# Nanobody substitutions against a DUF4325 domain-containing protein from Bacillota

Target sequence: MITINLQQYRIPNSKILYGKDFGIQARRKLKLDEIDKAEEQVTIIIPDDIWSLNSSYFIGMFEKSVLLLGEEKFRKKYLFQCSNNYILENIDQGIEDILNI

Starting nanobody, numbered sequentially like the target: QVQLQESGGGLVQAGGSLRLSCAASGTDVGLSAMGWYRQAPGKQREWVAGIRASGGTKYADFVKGRFTISRDNAKNTVFLQMNSLKPEDTAVYYCNRTNFRRRIPLGPWGKGTQVTVSS

Folding the sequences together gives this model.
Amino acid sequence: MITINLQQYRIPNSKILYGKDFGIQARRKLKLDEIDKAEEQVTIIIPDDIWSLNSSYFIGMFEKSVLLLGEEKFRKKYLFQCSNNYILENIDQGIEDILNI
Amino acid sequence: QVQLQESGGGLVQAGGSLRLSCAASGTDVGLSAMGWYRQAPGKQREWVAGIRASGGTKYADFVKGRFTISRDNAKNTVFLQMNSLKPEDTAVYYCNRTNFRRRIPLGPWGKGTQVTVSS
Repeated sequence: MITINLQQYRIPNSKILYGKDFGIQARRKLKLDEIDKAEEQVTIIIPDDIWSLNSSYFIGMFEKSVLLLGEEKFRKKYLFQCSNNYILENIDQGIEDILNI
Repeated sequence: QVQLQESGGGLVQAGGSLRLSCAASGTDVGLSAMGWYRQAPGKQREWVAGIRASGGTKYADFVKGRFTISRDNAKNTVFLQMNSLKPEDTAVYYCNRTNFRRRIPLGPWGKGTQVTVSS
């Protein structure tokens, strides 16, 4: 099991994870292209003081993963740990936007 | 490989209540949008309610607050609580994976559970 804490990918002076380009940069630094090919499950920890992870940031980070894996396999592979259900709703929105569902 | 088993239907008087269950195997009800559909004799199957992986819900306009969709991820089961039933709710009820935004069922279908509401 792989654990990724998004604390290291926060945007300066912000409690929001936003922006497609920031998501793409985080994806590249985390080497998620390679992780997507592995069988290991991934836990994504979202710090408790993050107010929002918007769907554009999610799309930047995970669009390729969602397209490769499909919804069910993606959700089995990537487990999001956060205390804020609004973030989980934005993740749902991101997946739905990517898959046009 | 995906199998859906609906239960909890029956005969009930108008104004009564039923709770439908949908036990799933071969898919995880907590990892995708799930929905309830119904089909009355001679009519096309229609969407009734949906629930997202995050727990958000939507309902068809005809529900008007009478039905509640829920799930128990540990039991891999989706529910539809049906209150204030009317004769026009008489139909076979089906659960399915769904496109939450478009309300399109993804299949496969189970056998459904009959709900009959007498006046």

All structures and outcomes described here are computational predictions, not measurements.

## The three binding loops

Ser32Thr/Gly56Arg/Thr98Leu likely gives a far better binder than the starting nanobody, and this variant becomes the parent. Where no reliable binding mode could be modelled before, Thr32 in CDR1 now brushes target Glu71 and Glu72, and Arg56 in CDR2 grazes target Gln93. Leu98 in CDR3 makes no consistent contact. Such light contacts do not explain the gain, and no single substitution can be credited.

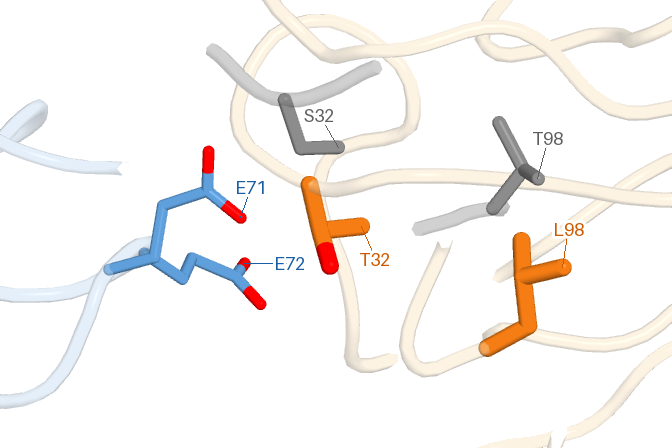
Ser32Thr and Thr98Leu are shown with target Glu71 and Glu72, with old side chains gray, new ones orange and target residues blue. The close-ups each come from a single predicted structure, whose polar contacts are dashed; only those that persist from model to model count as bonds in the text.

Calculations indicate that Leu31Asp/Ala33Tyr/Arg101Tyr strongly disfavors complex formation, so the parent stays. Binder Leu31 rests against target Glu72, Arg75 and Lys76, and Ala33 grazes Glu71. Binder Arg101 forms a salt bridge with target Asp97 and packs and hydrogen-bonds with Asn100 and Ile101. The variant has no reliable placement, perhaps because it sacrifices both nonpolar packing and a charge pair.

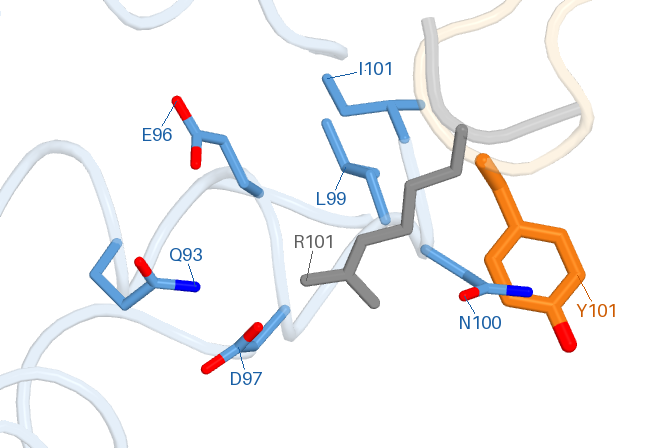
Arg101Tyr is overlaid on the parent pose near target Asp97, Asn100 and Ile101.

Asp28Pro/Leu31Val/Arg52Ile is predicted to compromise affinity severely, leaving no credible complex. In the parent, the Asp28 backbone hydrogen-bonds to target Glu72, while Arg52 pairs with target Glu96 and bonds to the Ile101 backbone. Proline lacks a backbone NH, valine is shorter than leucine and isoleucine is uncharged, so each could contribute.

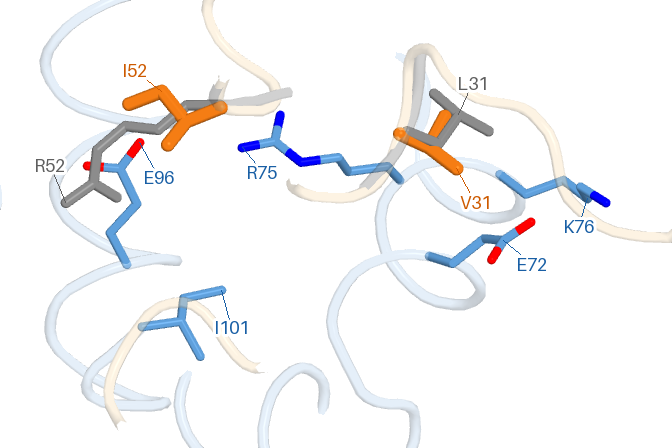
Leu31Val and Arg52Ile are overlaid on the parent pose near target Glu72, Arg75, Lys76 and Glu96.

Ala53Glu/Ser54Tyr likely makes a much poorer binder. The parent's small CDR2 residues lie directly against the target, Ala53 on Arg75 and Ser54 on Asp92. Although glutamate could in principle pair with that arginine, no dependable pose emerges, suggesting limited room here.

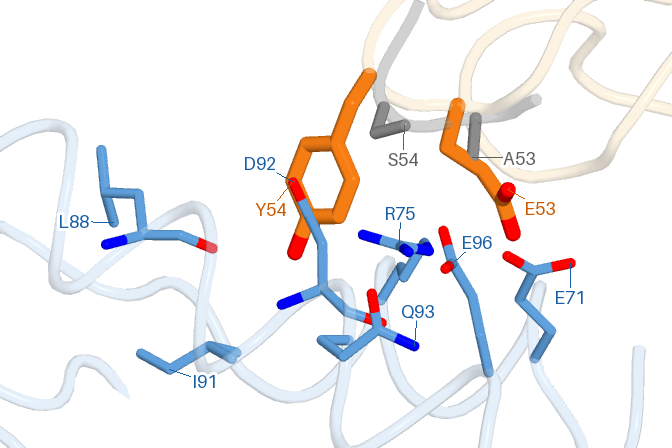
Ala53Glu and Ser54Tyr are overlaid on the parent pose near target Arg75 and Asp92.

In the calculations, Leu31Ile/Thr32Met/Asn99Gly heavily disfavors association, and the binding mode becomes uncertain. Glycine removes the side chain of binder Asn99, which hydrogen-bonds to the target's Asn100 backbone and lies against Ile101. The altered branching at position 31 and greater length at 32 may also disturb CDR1.

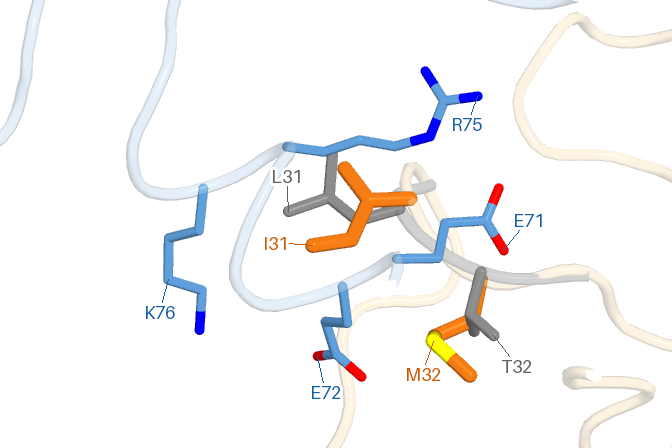
Leu31Ile and Thr32Met are overlaid on the parent pose near target Glu71, Glu72, Arg75 and Lys76.

## The interface margin and CDR3

Ala33Ser/Thr57Ile boosts predicted affinity, and this variant becomes the parent. Binder Ser33 only skims target Glu71, as alanine did, and position 57 has no persistent contact before or after. The new side chains' contacts leave the gain unexplained. In this parent, Arg56 hydrogen-bonds to target Gln93 and forms a salt bridge with Glu96.

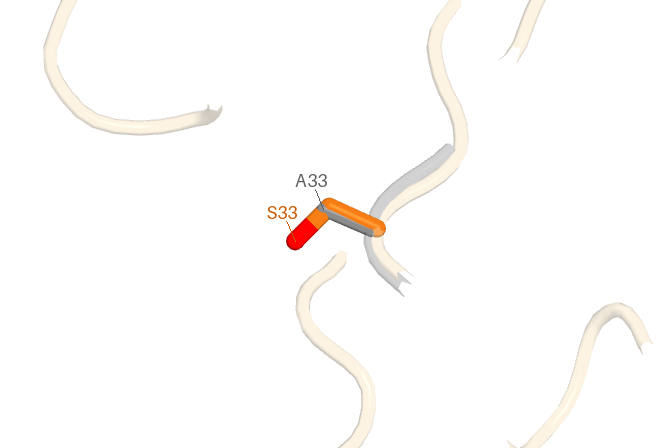
Ala33Ser is shown with no target residue close enough to be drawn.

Asp28Thr/Ser54Lys/Arg101Val likely yields a far poorer binder than the new parent, with no reliable pose. Valine cannot reproduce the salt bridge from binder Arg101 to target Asp97. Lys54 offers a positive charge near target Asp92, but any benefit fails to offset the combined changes.

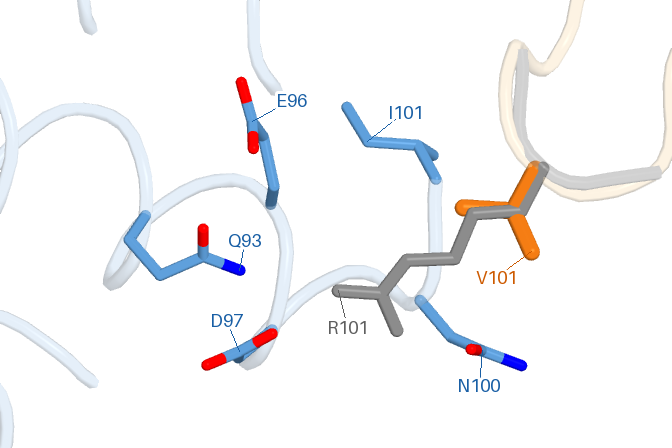
Arg101Val is overlaid on the parent pose near target Asp97, Asn100 and Ile101.

Modelling indicates that Thr32Arg/Arg56Pro/Arg101Ser strongly disfavors complex formation. The nanobody shifts: Arg32 forms a salt bridge with target Glu71, Pro56 meets Glu89, and Ser101 hydrogen-bonds to Gln93 and Glu96. Binder Arg52 trades its Glu96 packing and Ile101 backbone bond for contacts with target Asp92 and Gln93. The new interactions apparently cannot replace the salt bridges of binder Arg56 and Arg101.

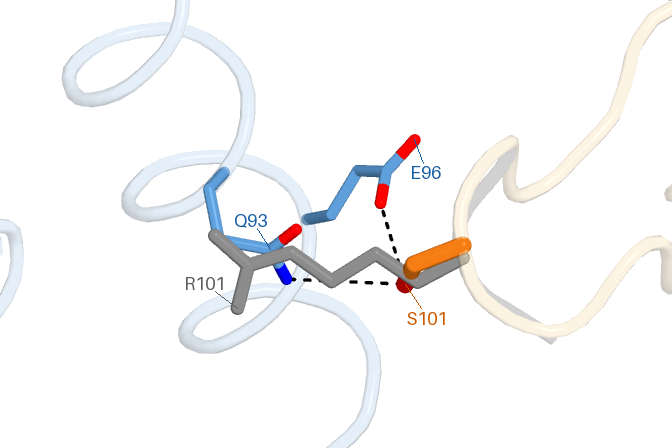
Arg101Ser is shown near target Gln93 and Glu96, with the parent laid onto the new pose.

Asp28Ser/Asn99Ser/Phe100Leu sharply lowers predicted affinity, and no convincing complex remains. Serine may be too short to match binder Asn99 in reaching the target's Asn100 backbone and Ile101. Binder Phe100 only grazes target Ile101, although it could help shape CDR3.

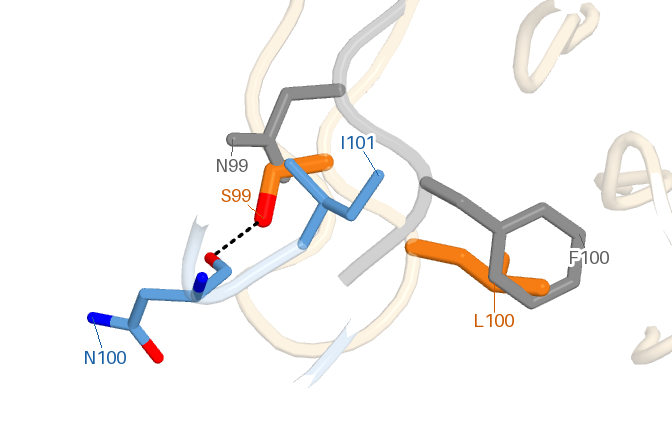
Asn99Ser and Phe100Leu are shown with target Asn100 and Ile101.

## CDR1 and the helix around target Glu72

Thr27Tyr/Asp28Asn/Leu31Tyr is likely a much weaker binder than the parent. Target Glu72 normally hydrogen-bonds with binder Thr27 and the Asp28 backbone, and packs against Leu31. The variant cannot be placed with confidence, possibly because the bulky tyrosines disrupt this cluster.

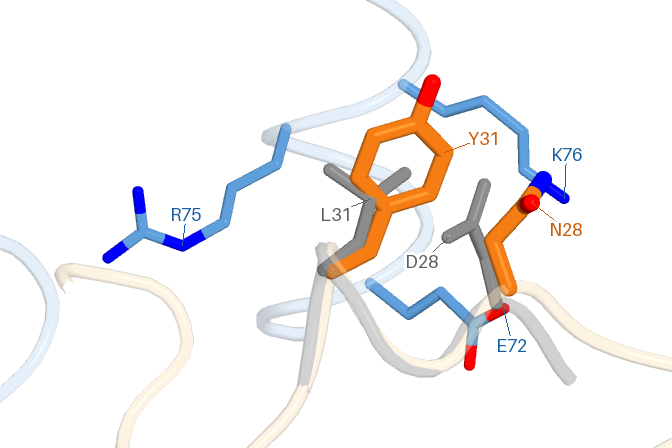
Asp28Asn and Leu31Tyr are overlaid on the parent pose near target Glu72, Arg75 and Lys76.

By calculation, Thr32Asp/Arg56Leu/Phe100Tyr greatly disfavors binding and leaves the pose unresolved. Asp32 would put negative charge beside target Glu71 and Glu72, while Leu56 cannot keep the polar links to target Gln93 and Glu96. Both changes plausibly worsen the match to an acidic surface.

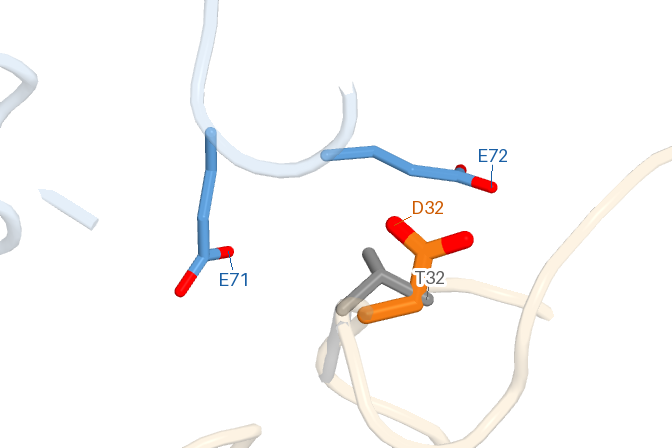
Thr32Asp is overlaid on the parent pose near target Glu71 and Glu72.

Leu31Phe/Thr32Ile/Ala53Ser is expected to reduce affinity substantially. Binder Phe31 keeps leucine's partners, Ile32 now packs against target Glu72, and Ser53 adds hydrogen bonds to target Glu71 and Arg75. These contacts do not account for the loss, and show that a richer network need not improve a prediction.

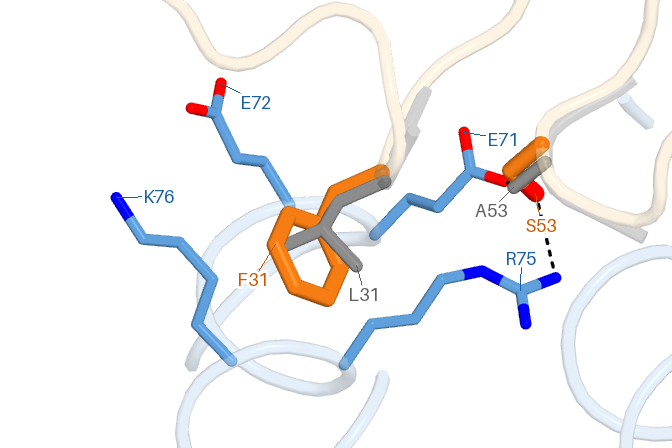
Leu31Phe and Ala53Ser are shown with target Glu71, Glu72, Arg75 and Lys76.

Thr32Ser/Ser33Ala/Ile57Thr, which restores starting residues, likely produces a far poorer binder. Binder positions 32 and 33 still skim the same target glutamates, and 57 still lacks a stable contact. The variant differs from the previous parent only by Ser32, and its drop exceeds the gain from Ala33Ser/Thr57Ile. This suggests that threonine's methyl group helps, though the contacts do not reveal how.

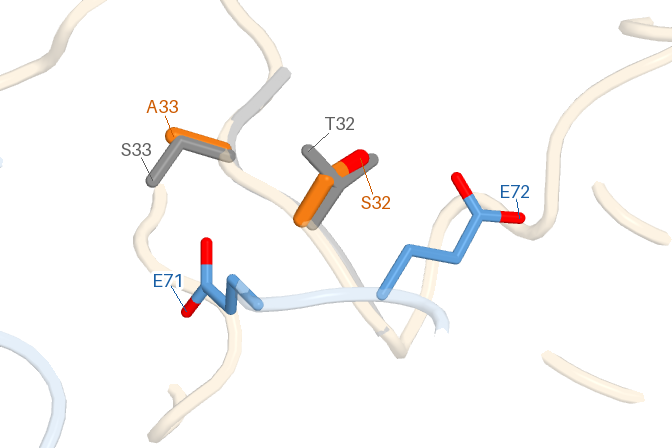
Thr32Ser and Ser33Ala are shown with target Glu71 and Glu72.

## The CDR2 and CDR3 arginines and neighboring positions

Calculations show Thr32His/Arg52Leu/Phe100Val strongly disfavoring the complex, with no trustworthy pose. Like isoleucine earlier, Leu52 can supply neither the salt bridge to target Glu96 nor the side-chain bond to the Ile101 backbone. The substitutions at the lightly contacting positions 32 and 100 may add to the loss.

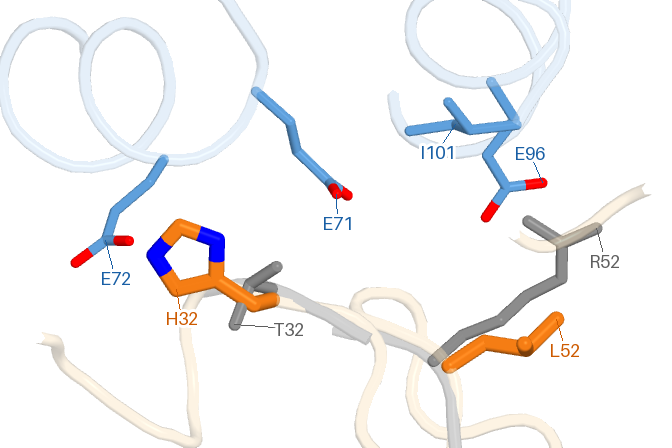
Arg52Leu and Thr32His are overlaid on the parent pose near target Glu71, Glu72, Glu96 and Ile101.

Leu31Ile/Ser54Arg/Arg56Asn greatly compromises predicted affinity, and the placement is again uncertain. Asn56 is too short and neutral to mimic arginine's pairing with target Glu96. An arginine at binder position 54, beside target Asp92, does not compensate, so the location of the charge probably matters.

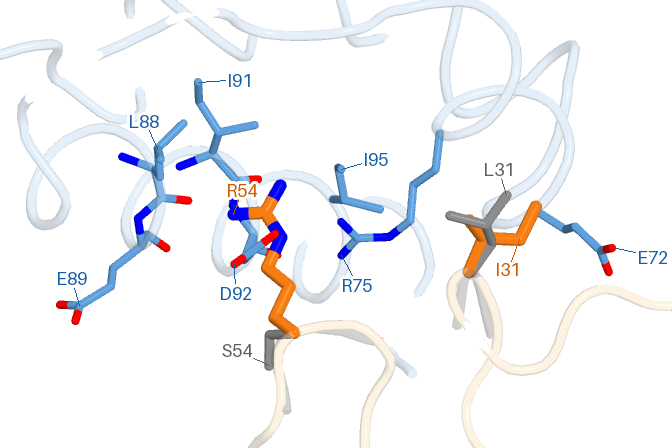
Ser54Arg and Leu31Ile are overlaid on the parent pose near target Glu72, Arg75 and Asp92.

Thr27Arg/Ser33Val/Arg102His likely gives a much poorer binder, which adopts a different pose. Position 27 exchanges its hydrogen bond with target Glu72 for packing on Trp51, and Val33 meets target Gln93 instead of Glu71. His102 loses arginine's slight contact with target Asn100. The original arrangement appears to depend on at least one of the replaced residues.

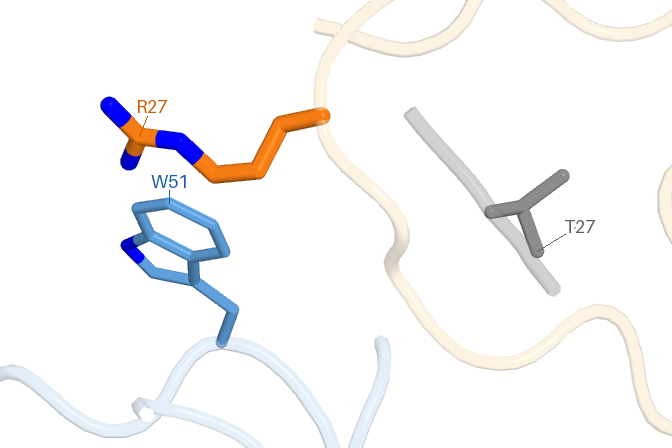
Thr27Arg is shown with target Trp51, with the parent laid onto the new pose.

Leu31Trp/Arg101Trp is calculated to disfavor complex formation strongly. Binder Trp31 keeps target Arg75 and Lys76 but loses Glu72, and Trp101 lies against target Leu67, giving up Asp97, Asn100 and Ile101. Binder Asn99 also loses its contacts. New hydrogen bonds from Thr32 and Ser33 to target Glu71 seem insufficient to offset the lost CDR3 anchoring.

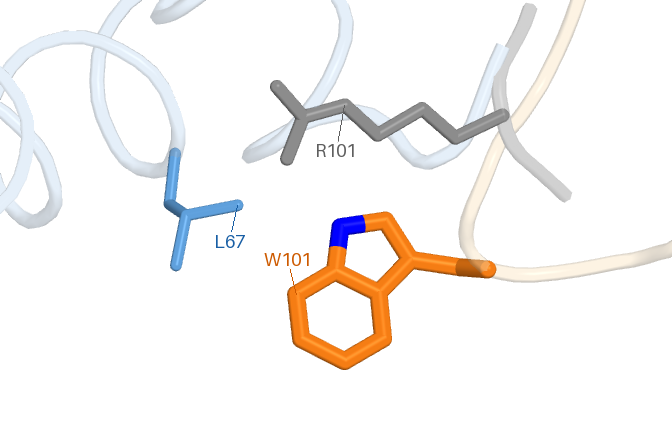
Arg101Trp is shown with target Leu67, with the parent laid onto the new pose.

Thr32Ser/Arg101Leu causes a large fall in predicted affinity and leaves no dependable pose. Leucine offers nonpolar surface but cannot pair with target Asp97 or hydrogen-bond through its side chain to Asn100 and Ile101. Ser32 also appeared in an earlier weakened variant, so either substitution may contribute.

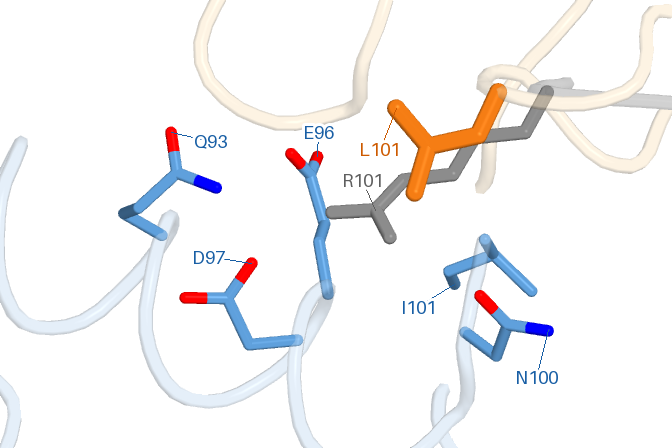
Arg101Leu is shown with target Gln93, Glu96, Asp97, Asn100 and Ile101.

Leu31Arg/Thr32His/Ala53Gln is likely a far poorer binder, with no well-defined complex. Arg31 would bring positive charge to target Arg75 and Lys76, where leucine packs, and Gln53 may crowd the spot that alanine occupies against Arg75.

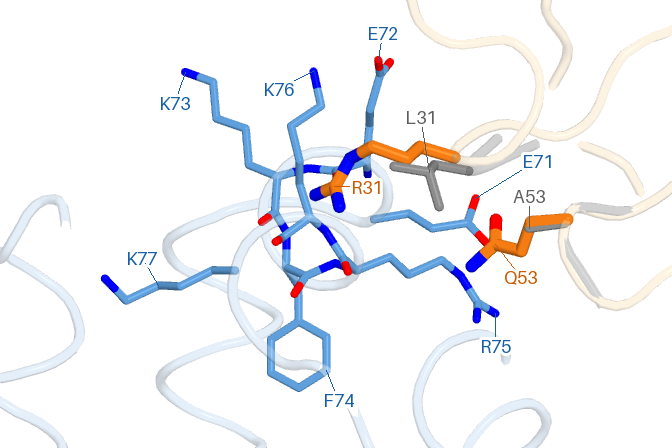
Leu31Arg and Ala53Gln are overlaid on the parent pose near target Glu72, Arg75 and Lys76.

## The complete interface

The best design carries Ser32Thr/Ala33Ser/Gly56Arg/Thr57Ile/Thr98Leu. It has a confidently modelled interface and is predicted to bind far better than the starting nanobody.

Final sequence: QVQLQESGGGLVQAGGSLRLSCAASGTDVGLTSMGWYRQAPGKQREWVAGIRASGRIKYADFVKGRFTISRDNAKNTVFLQMNSLKPEDTAVYYCNRLNFRRRIPLGPWGKGTQVTVSS

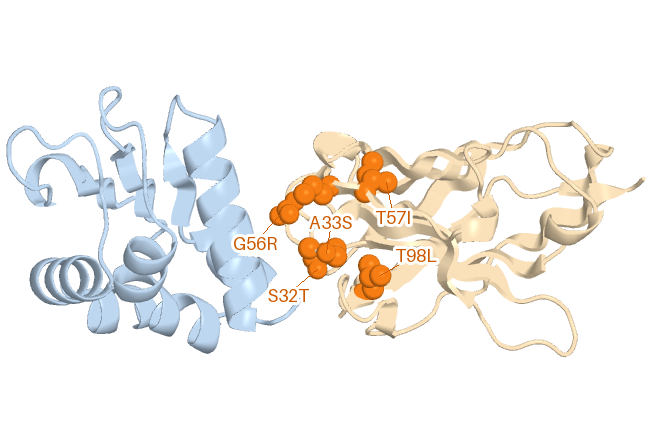
The final complex shows the target in pale blue, the binder in pale orange and side chains differing from the start as orange spheres.

Because substitutions were made in combination, preferences at individual positions are inferences. The predictions favor long, positive side chains facing the target's acidic helix: binder Arg52 and Arg56 at Glu96, and Arg101 at Asp97. Arg52, Arg101 and Asn99 also hydrogen-bond to the adjoining target loop at Asn100 and Ile101.

On the other target helix, the predictions favor binder Thr27 and the Asp28 backbone bonding to Glu72, with Leu31 packed against Glu72, Arg75 and Lys76. Small residues suit binder positions 53 and 54, against target Arg75 and Asp92. Thr32, Ser33, Ile57 and Leu98 belong to the favored combination despite little direct contact.

The predictions argue against neutralizing the interface arginines, shortening Asn99, enlarging positions 53 and 54, or replacing Leu31 or Thr32, even with similar residues. New contacts elsewhere never make up for such changes in these models.